# Mutating a minibinder against phosphoribosylglycinamide formyltransferase

A histidine sits on a loop of bacterial phosphoribosylglycinamide formyltransferase, an enzyme of purine biosynthesis, and two helices of a 94-residue minibinder were modelled around it. Every structure described here, and every verdict on binding, came from computation rather than measurement.

Target sequence: MSEQQIERVRRLCLALPETSEKLSHGEPTFFVVKKVFVMFANNHHDDGRIAVWLPVPPGAQPALIASSPEAYFRPPYVGHRGWVGIELGRISDDDLNYHIQVAWELIAPKRLLARRDNLP

Starting binder sequence: GEKEAKKLFYLFLDFMKKNEPKALEQFLEDSWNLLGPYEDDKEEEFKYSKPEHVQKVLDQLEKIGGEQAYDWAAYDQKKANKKFQKFLKKEGLQ

In silico complex, binder last:
């Protein structure tokens, strides 16, 4: 279960430009250049969740949680910064990929955003 | 409360500095990469040898609160925290 979910997250994260993976705080963690944009969280503090924590646009955290509290939650440590936790067993691949792409866009340096925007 | 939690957090950091220095450095670097909204065009790498870098990341950790900062450090460095708990018992600080 968790192995399938980390493989799913890994595939989606590493398809994006200048991304890498390493352990951070004991969890698989994904970086764009030198900054974290996705953190995998497997049963953190025995919460029973297999999740990712990632940034979302301003105001989106409470809206996501209110609309789908079974899938979205406020993560520890970074929740005060507006990040959201996502239960991986309760989200479609399309919605997960969308969130991962938005997280990448929020964190990536401007030079990478300008390069991507060369596409029509 | 918050004052006691912050005191415990810094006691743990000091314990790691003395007994598990690589664990402390790794925790601070990981925290730098996660917590810092450093300048958009400034891809500055964390350098443990630079006191200003260490202070910047500590300032960000304080913003999450002493209780969560300690919890995060203890979670990240489970082996160091296990040793820290034994140290606290031996010194009568629990």
């Amino acid at each position: 279960m968790s192995e399938q979910q980390i493989e799913r997250v890994r595939r989606l994260c590493l398809a994006l430009p200048e991304t890498s993976e390493k352990l951070s705080h004991g969890e698989p963690t994904f970086f764009v250049v030198k900054k974290v944009f996705v953190m995998f969280a497997n049963n953190h503090h025995d919460d029973g969740r297999i999740a990712v924590w990632l940034p979302v646009p301003p105001g989106a955290q409470p809206a996501l949680i209110a609309s789908s509290p079974e899938a979205y939650f406020r993560p520890p440590y970074v929740g005060h910064r507006g990040w959201v936790g996502i239960e991986l067993g309760r989200i479609s691949d399309d919605d997960l990929n969308y969130h991962i792409q938005v997280a990448w866009e929020l964190i990536a340096p401007k030079r990478l955003l300008a390069r991507r925007d060369n596409l029509p | 409360g918050e004052k006691e939690a912050k005191k415990l957090f810094y006691l743990f950091l000091d314990f790691m500095k003395k007994n598990e220095p690589k664990a402390l450095e790794q925790f601070l670097e990981d925290s730098w990469n996660l917590l810092g909204p450093y300048e958009d065009d400034k891809e500055e790498e964390f350098k443990y040898s630079k006191p200003e870098h260490v202070q910047k990341v500590l300032d960000q950790l304080e913003k999450i609160g002493g209780e969560q900062a300690y919890d995060w450090a203890a979670y990240d460095q489970k082996k160091a925290n296990k040793k820290f708990q034994k140290f606290l018992k031996k010194e009568g600080l629990q």

That histidine, His25, touched binder Phe27 and Asp30 from helix 2, and Trp72 and Asp76 from helix 4. Helices 3 and 4 also met target Tyr77, while glutamates in a binder loop paired with target Lys34 and Arg111. Each mutant was made from, and compared with, the best design so far, called the parent.

## D30L

Binder Asp30, in helix 2, lay against target Ser24 and His25 and hydrogen-bonded to the histidine's backbone. With leucine there, the mutant ranked far worse and could not be placed confidently on the target. Leucine is similar to aspartate in shape, but its side chain cannot accept a hydrogen bond, so the polar link was probably what mattered.

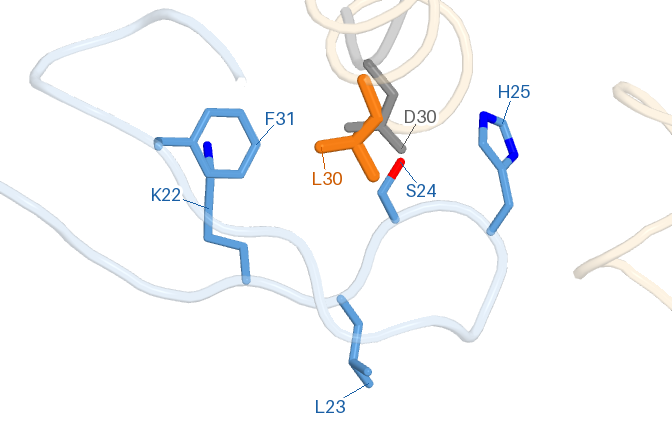
D30L near target Ser24 and His25, with the old side chain in gray, the new one in orange and target residues in blue. These views use one predicted model apiece and draw its polar contacts as dashes; the text counts only contacts that most of the models share.

## D76Y

In helix 4, binder Asp76 rested on target His25. Tyrosine was predicted to be tolerated, and the parent stayed. The new residue kept that contact and hydrogen-bonded to the His25 backbone. Binder Pro37 and Lys42 picked up contacts too, while Tyr75 lost target His44. A busier interface did not mean a higher rank.

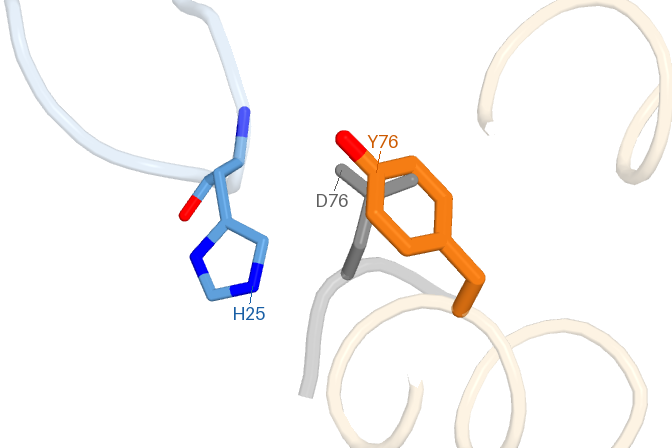
D76Y beside target His25, with the old binder laid onto the new pose.

## W72S

Binder Trp72, also in helix 4, hydrogen-bonded to target His25 and packed against His25, Met39 and Tyr77. The serine mutant was predicted to bind far worse. No reliable binding pose emerged, most likely because serine is far too small to span the surface that the indole ring had covered.

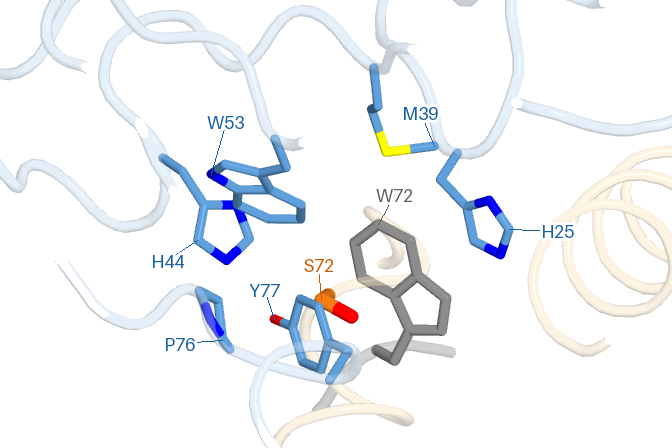
W72S laid onto the parent's pose, among target residues including His25, Met39 and Tyr77.

## S31N

Ser31 in binder helix 2 only grazed target His25. The predicted effect of asparagine was strongly negative, and the binder's placement became uncertain. So light a contact does not explain the result, though there may be little room for a larger side chain beside the histidine.

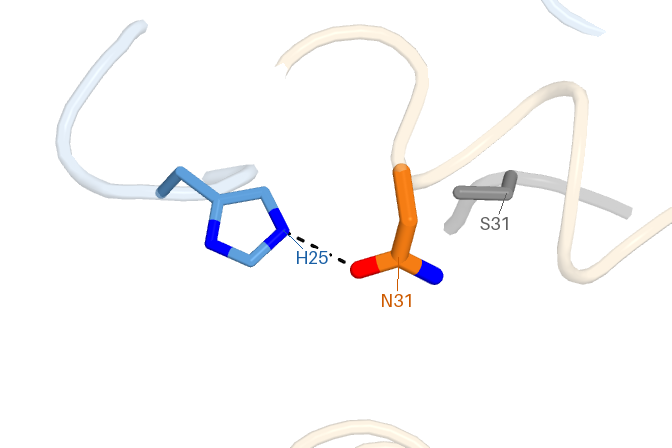
S31N next to target His25.

## L34R

From helix 2, binder Leu34 reached a hydrophobic patch formed by target Val36, Val78 and Trp83. The arginine mutant ranked lower. Arg34 kept Val36 and hydrogen-bonded to target Ser24, but left Val78 and Trp83, and binder Asp30 and Asn33 each lost some packing. A charged group seems a poor match for this greasy surface.

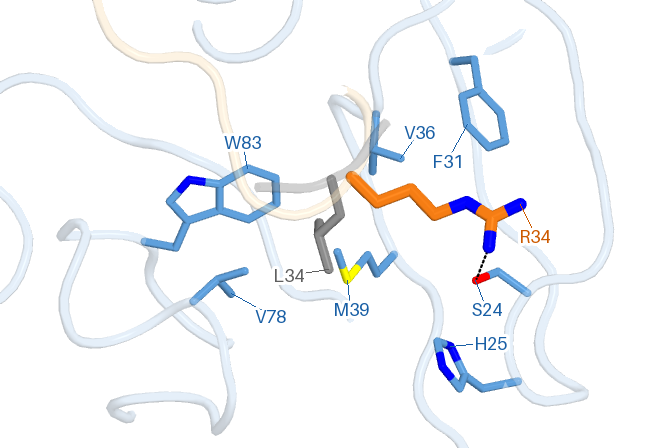
L34R with target Ser24, Val36, Val78, Trp83 and their neighbours.

## D76S

Binder Asp76, still resting on target His25, was changed to serine. This mutant was predicted to bind better and became the parent. Ser76 kept the histidine contact and binder Tyr75 gained one, although Asp30 lost its packing against target Ser24. Tyrosine had also removed the charge, without benefit, so serine's small size may have helped helix 4 settle against the histidine.

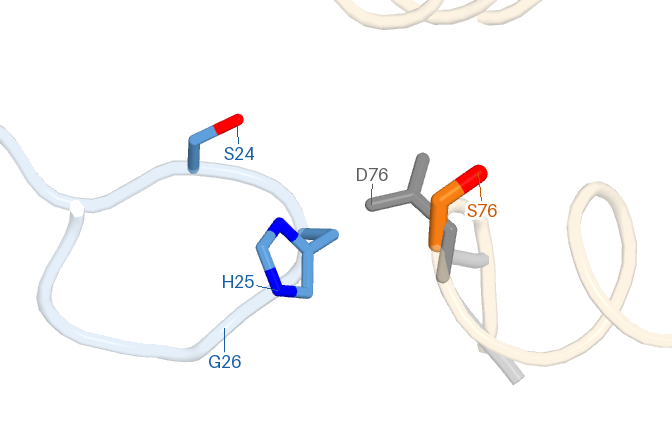
D76S beside target Ser24, His25 and Gly26.

## D71F

Binder Asp71, in helix 4, both touched and hydrogen-bonded to target His45 and Tyr77. The phenylalanine mutant ranked level with the new parent and was not kept. Phe71 touched only His45, but binder Phe27, Asp30 and Ser31 gained contacts around target Ser24 and His25, which may have offset the lost hydrogen bonds.

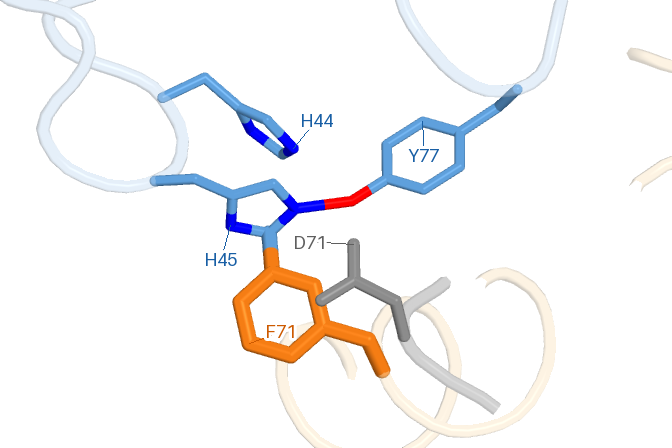
D71F with target His44, His45 and Tyr77.

## K42L

In the parent, the binder's loop residue Lys42 hydrogen-bonded to the backbone of target Leu106 and Ala108 and lay along Ile107. The leucine mutant ranked far lower. Leu42 found no lasting contact, the pose moved, and binder Leu34 and Glu43 lost target Met39 and Pro109, respectively. The lysine's amine probably suited the backbone carbonyls at the end of a target helix.

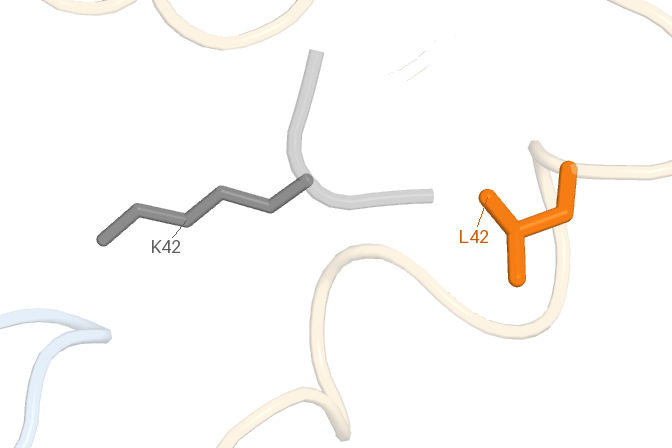
K42L with the old binder laid onto the new pose and no target residue near enough to draw.

## Q68E

Binder Gln68, in helix 4, touched target Pro76 and Tyr77 and hydrogen-bonded to the tyrosine's backbone. The predicted effect of glutamate was neutral, leaving the parent in place. Glu68 lost Pro76 but retained packing and a hydrogen bond with Tyr77, suggesting that this spot could accommodate a negative charge.

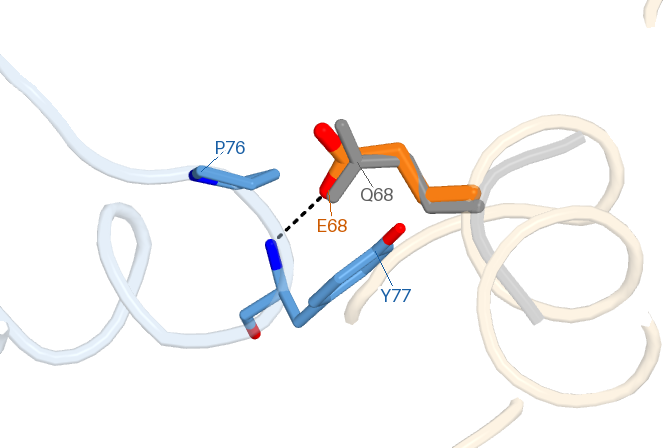
Q68E beside target Pro76 and Tyr77.

## E43Q

Glu43, in the binder loop, formed a salt bridge with target Arg111 and touched Val33 and Pro109. The glutamine mutant was predicted to bind about as well and was set aside. Gln43 packed against target Val33 and Lys35 and hydrogen-bonded to the Lys34 backbone, while binder Tyr38 also reached Lys35. These contacts may have made up for the salt bridge.

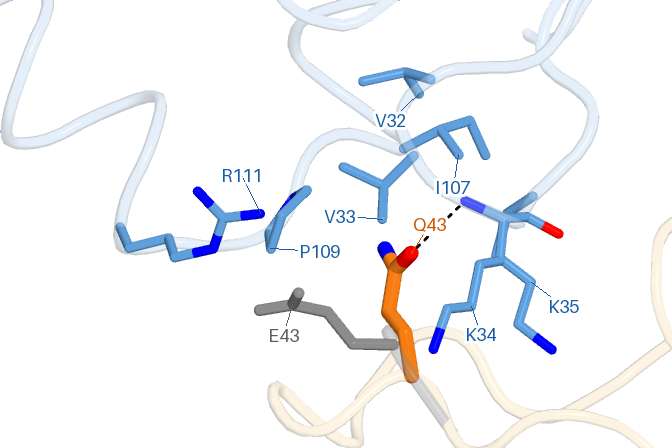
E43Q among target residues including Val33, Lys34, Lys35 and Arg111.

## I64L

Binder Ile64, in helix 3, leaned on target Tyr77 and His80. Leucine ranked about the same, so the parent was unchanged. Leu64 touched the same two residues, as might be expected of an equally large hydrophobic side chain that differs only in where it branches.

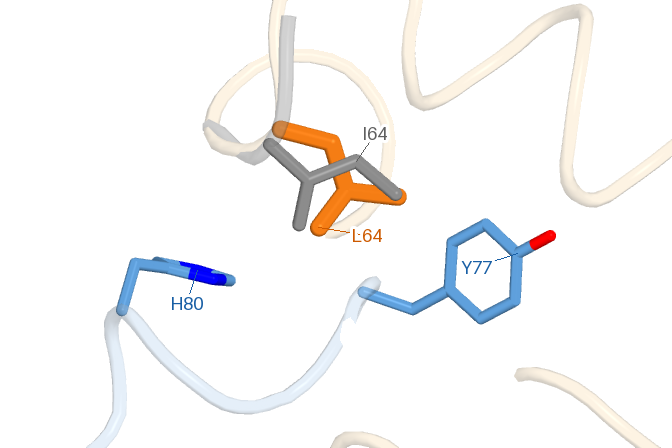
I64L with target Tyr77 and His80.

## K42I

Isoleucine replaced binder Lys42, the loop residue bonded to the backbone of target Leu106 and Ala108. The mutation was predicted to be severely damaging, and the model gave no trustworthy arrangement of the complex. Together with K42L, this suggested that a hydrophobic side chain could not stand in for lysine's long reach and hydrogen-bonding tip.

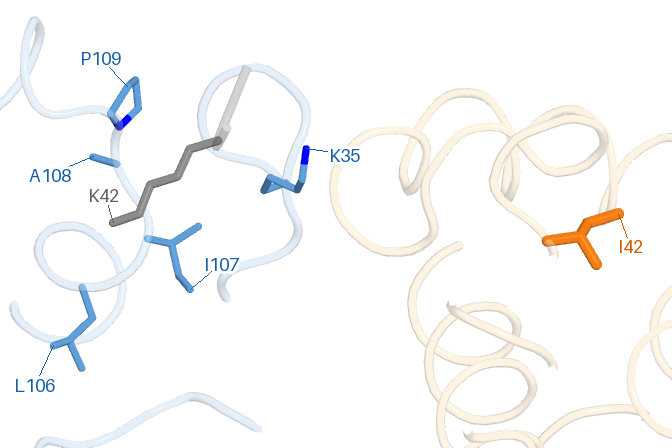
K42I laid onto the parent's pose, near target Leu106, Ile107 and Ala108.

## N33T

Binder Asn33, in helix 2, touched target Phe31 and shared a backbone-to-backbone hydrogen bond with Val36. Threonine made no real difference to the ranking and was not carried forward. Both interactions survived, probably because the bond used main-chain atoms and threonine was large enough to reach the ring.

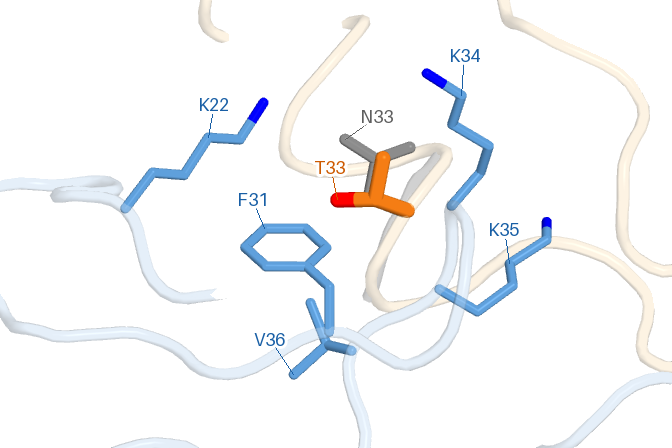
N33T with target Phe31, Val36 and nearby residues.

## Y75A

The ring of binder Tyr75, in helix 4, lay against target His25 and His44. Cut back to alanine, the binder was predicted to bind worse. Ala75 merely brushed His25, and a new contact between binder Tyr38 and target Ile107 apparently did not repay the loss of aromatic packing.

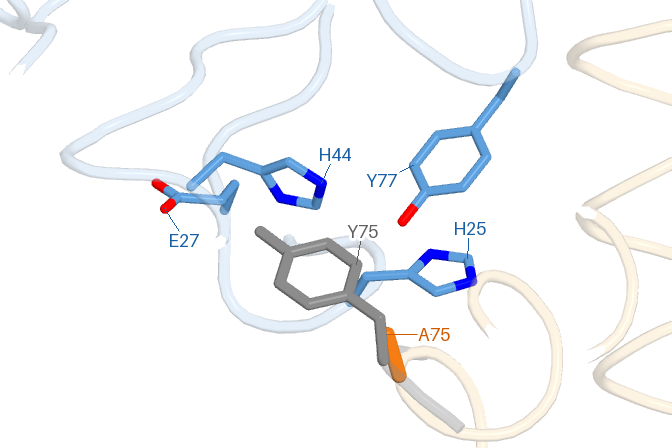
Y75A among target His25, Glu27, His44 and Tyr77.

## P37D

Pro37, in the binder loop, made only glancing contact with target Lys35. Aspartate was predicted to be tolerated but did not displace the parent. It formed a salt bridge with target Arg81, while binder Ile64 lost target Tyr77 and Ser76 lost His25. The gain and the losses may have cancelled.

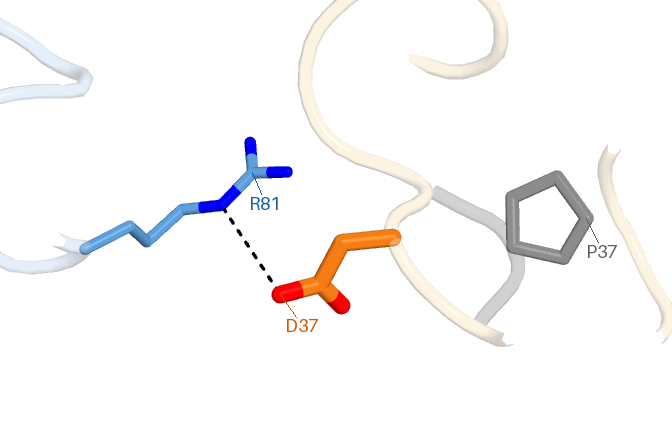
P37D near target Arg81, with the old binder laid onto the new pose.

## D41E

Binder Asp41, in the same loop, had no consistent contact with the target. The glutamate mutant ranked alongside the parent, which was retained. Glu41 found no steady partner either, so keeping the charge while lengthening the side chain presumably changed little.

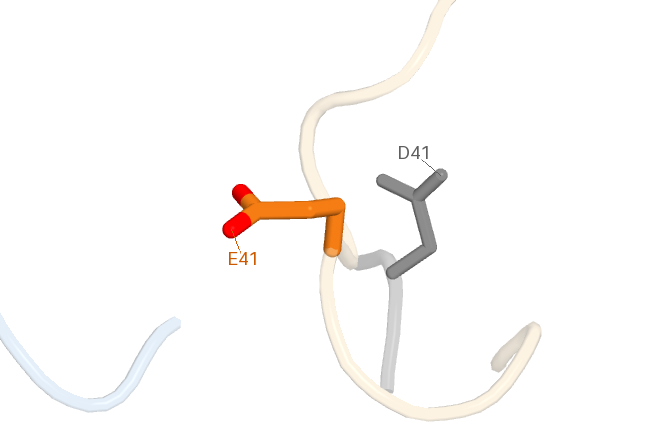
D41E, with no target residue close enough to be shown.

## Q68I

Binder Gln68, which touched target Pro76 and Tyr77 and bonded to the latter's backbone, was changed to isoleucine. Predicted binding was essentially unchanged, and glutamine stayed. Ile68 packed against Tyr77 without the hydrogen bond, which therefore looked dispensable. Binder Phe27 and Asp30 gained contacts around target His25, while Ile64 lost Tyr77 and Tyr75 lost His25.

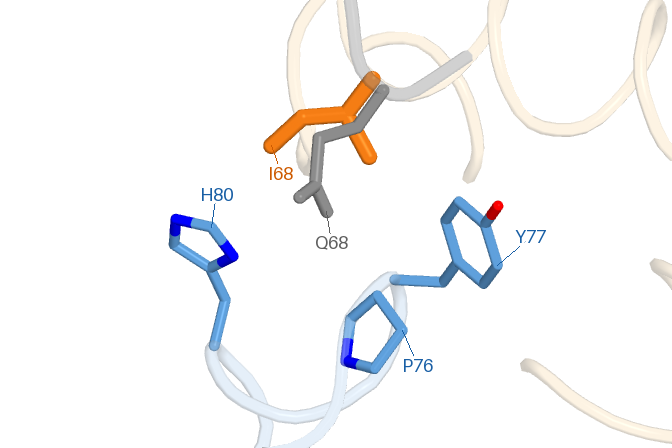
Q68I with target Pro76, Tyr77 and His80.

## I64M

Methionine replaced binder Ile64, the helix 3 residue leaning on target Tyr77 and His80. This mutant ranked far higher and became the parent. Met64 kept only Tyr77. Binder Phe27 regained target His25, Asp30 regained Ser24 and its bond to the His25 backbone, and Tyr75 left the histidine.

Since leucine had been neutral, methionine's flexible, unbranched chain may have fitted the tyrosine ring better. The contacts alone do not explain the size of the gain, because Q68I had restored the same ones without ranking higher.

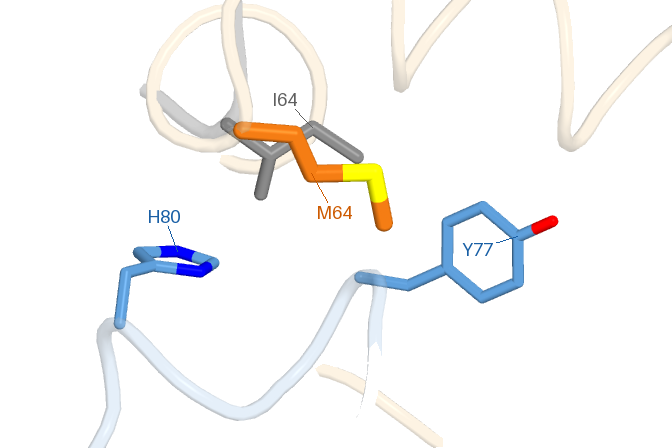
I64M beside target Tyr77 and His80.

## The resulting design

The best design carried D76S and I64M. It ranked far better than the start, and its interface was predicted with confidence.

Final binder sequence: GEKEAKKLFYLFLDFMKKNEPKALEQFLEDSWNLLGPYEDDKEEEFKYSKPEHVQKVLDQLEKMGGEQAYDWAAYSQKKANKKFQKFLKKEGLQ

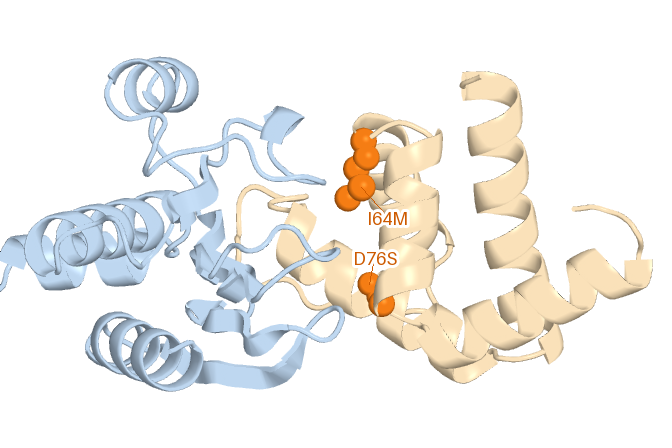
The whole final complex, with the target in pale blue, the binder in pale orange and the side chains changed by I64M and D76S as orange spheres.

## What this target wants from a binder

The predictions favored a binder that enclosed target His25 and packed against Tyr77. Binder Trp72 bridged the two, Asp30 bonded to the histidine's backbone, and Ser31 also hydrogen-bonded to His25 in the final model. Small serines did best among the residues tried at binder positions 31 and 76, as did flexible methionine at 64 and the tyrosine ring at 75, beside target His44.

Further out, the models favored hydrophobic leucine at binder position 34, against target Val36, Val78 and Trp83, and lysine at 42, bonding to the target backbone from Leu106 to Ala108. Binder positions 33, 37, 41, 43, 68 and 71 accepted the substitutions tried, even when a salt bridge or hydrogen bond came or went.

The changes to avoid, by these predictions, were hydrophobic replacements for the polar anchors at binder positions 30 and 42, a larger side chain at 31, a positive charge at 34, and trimming away the aromatic rings at 72 and 75.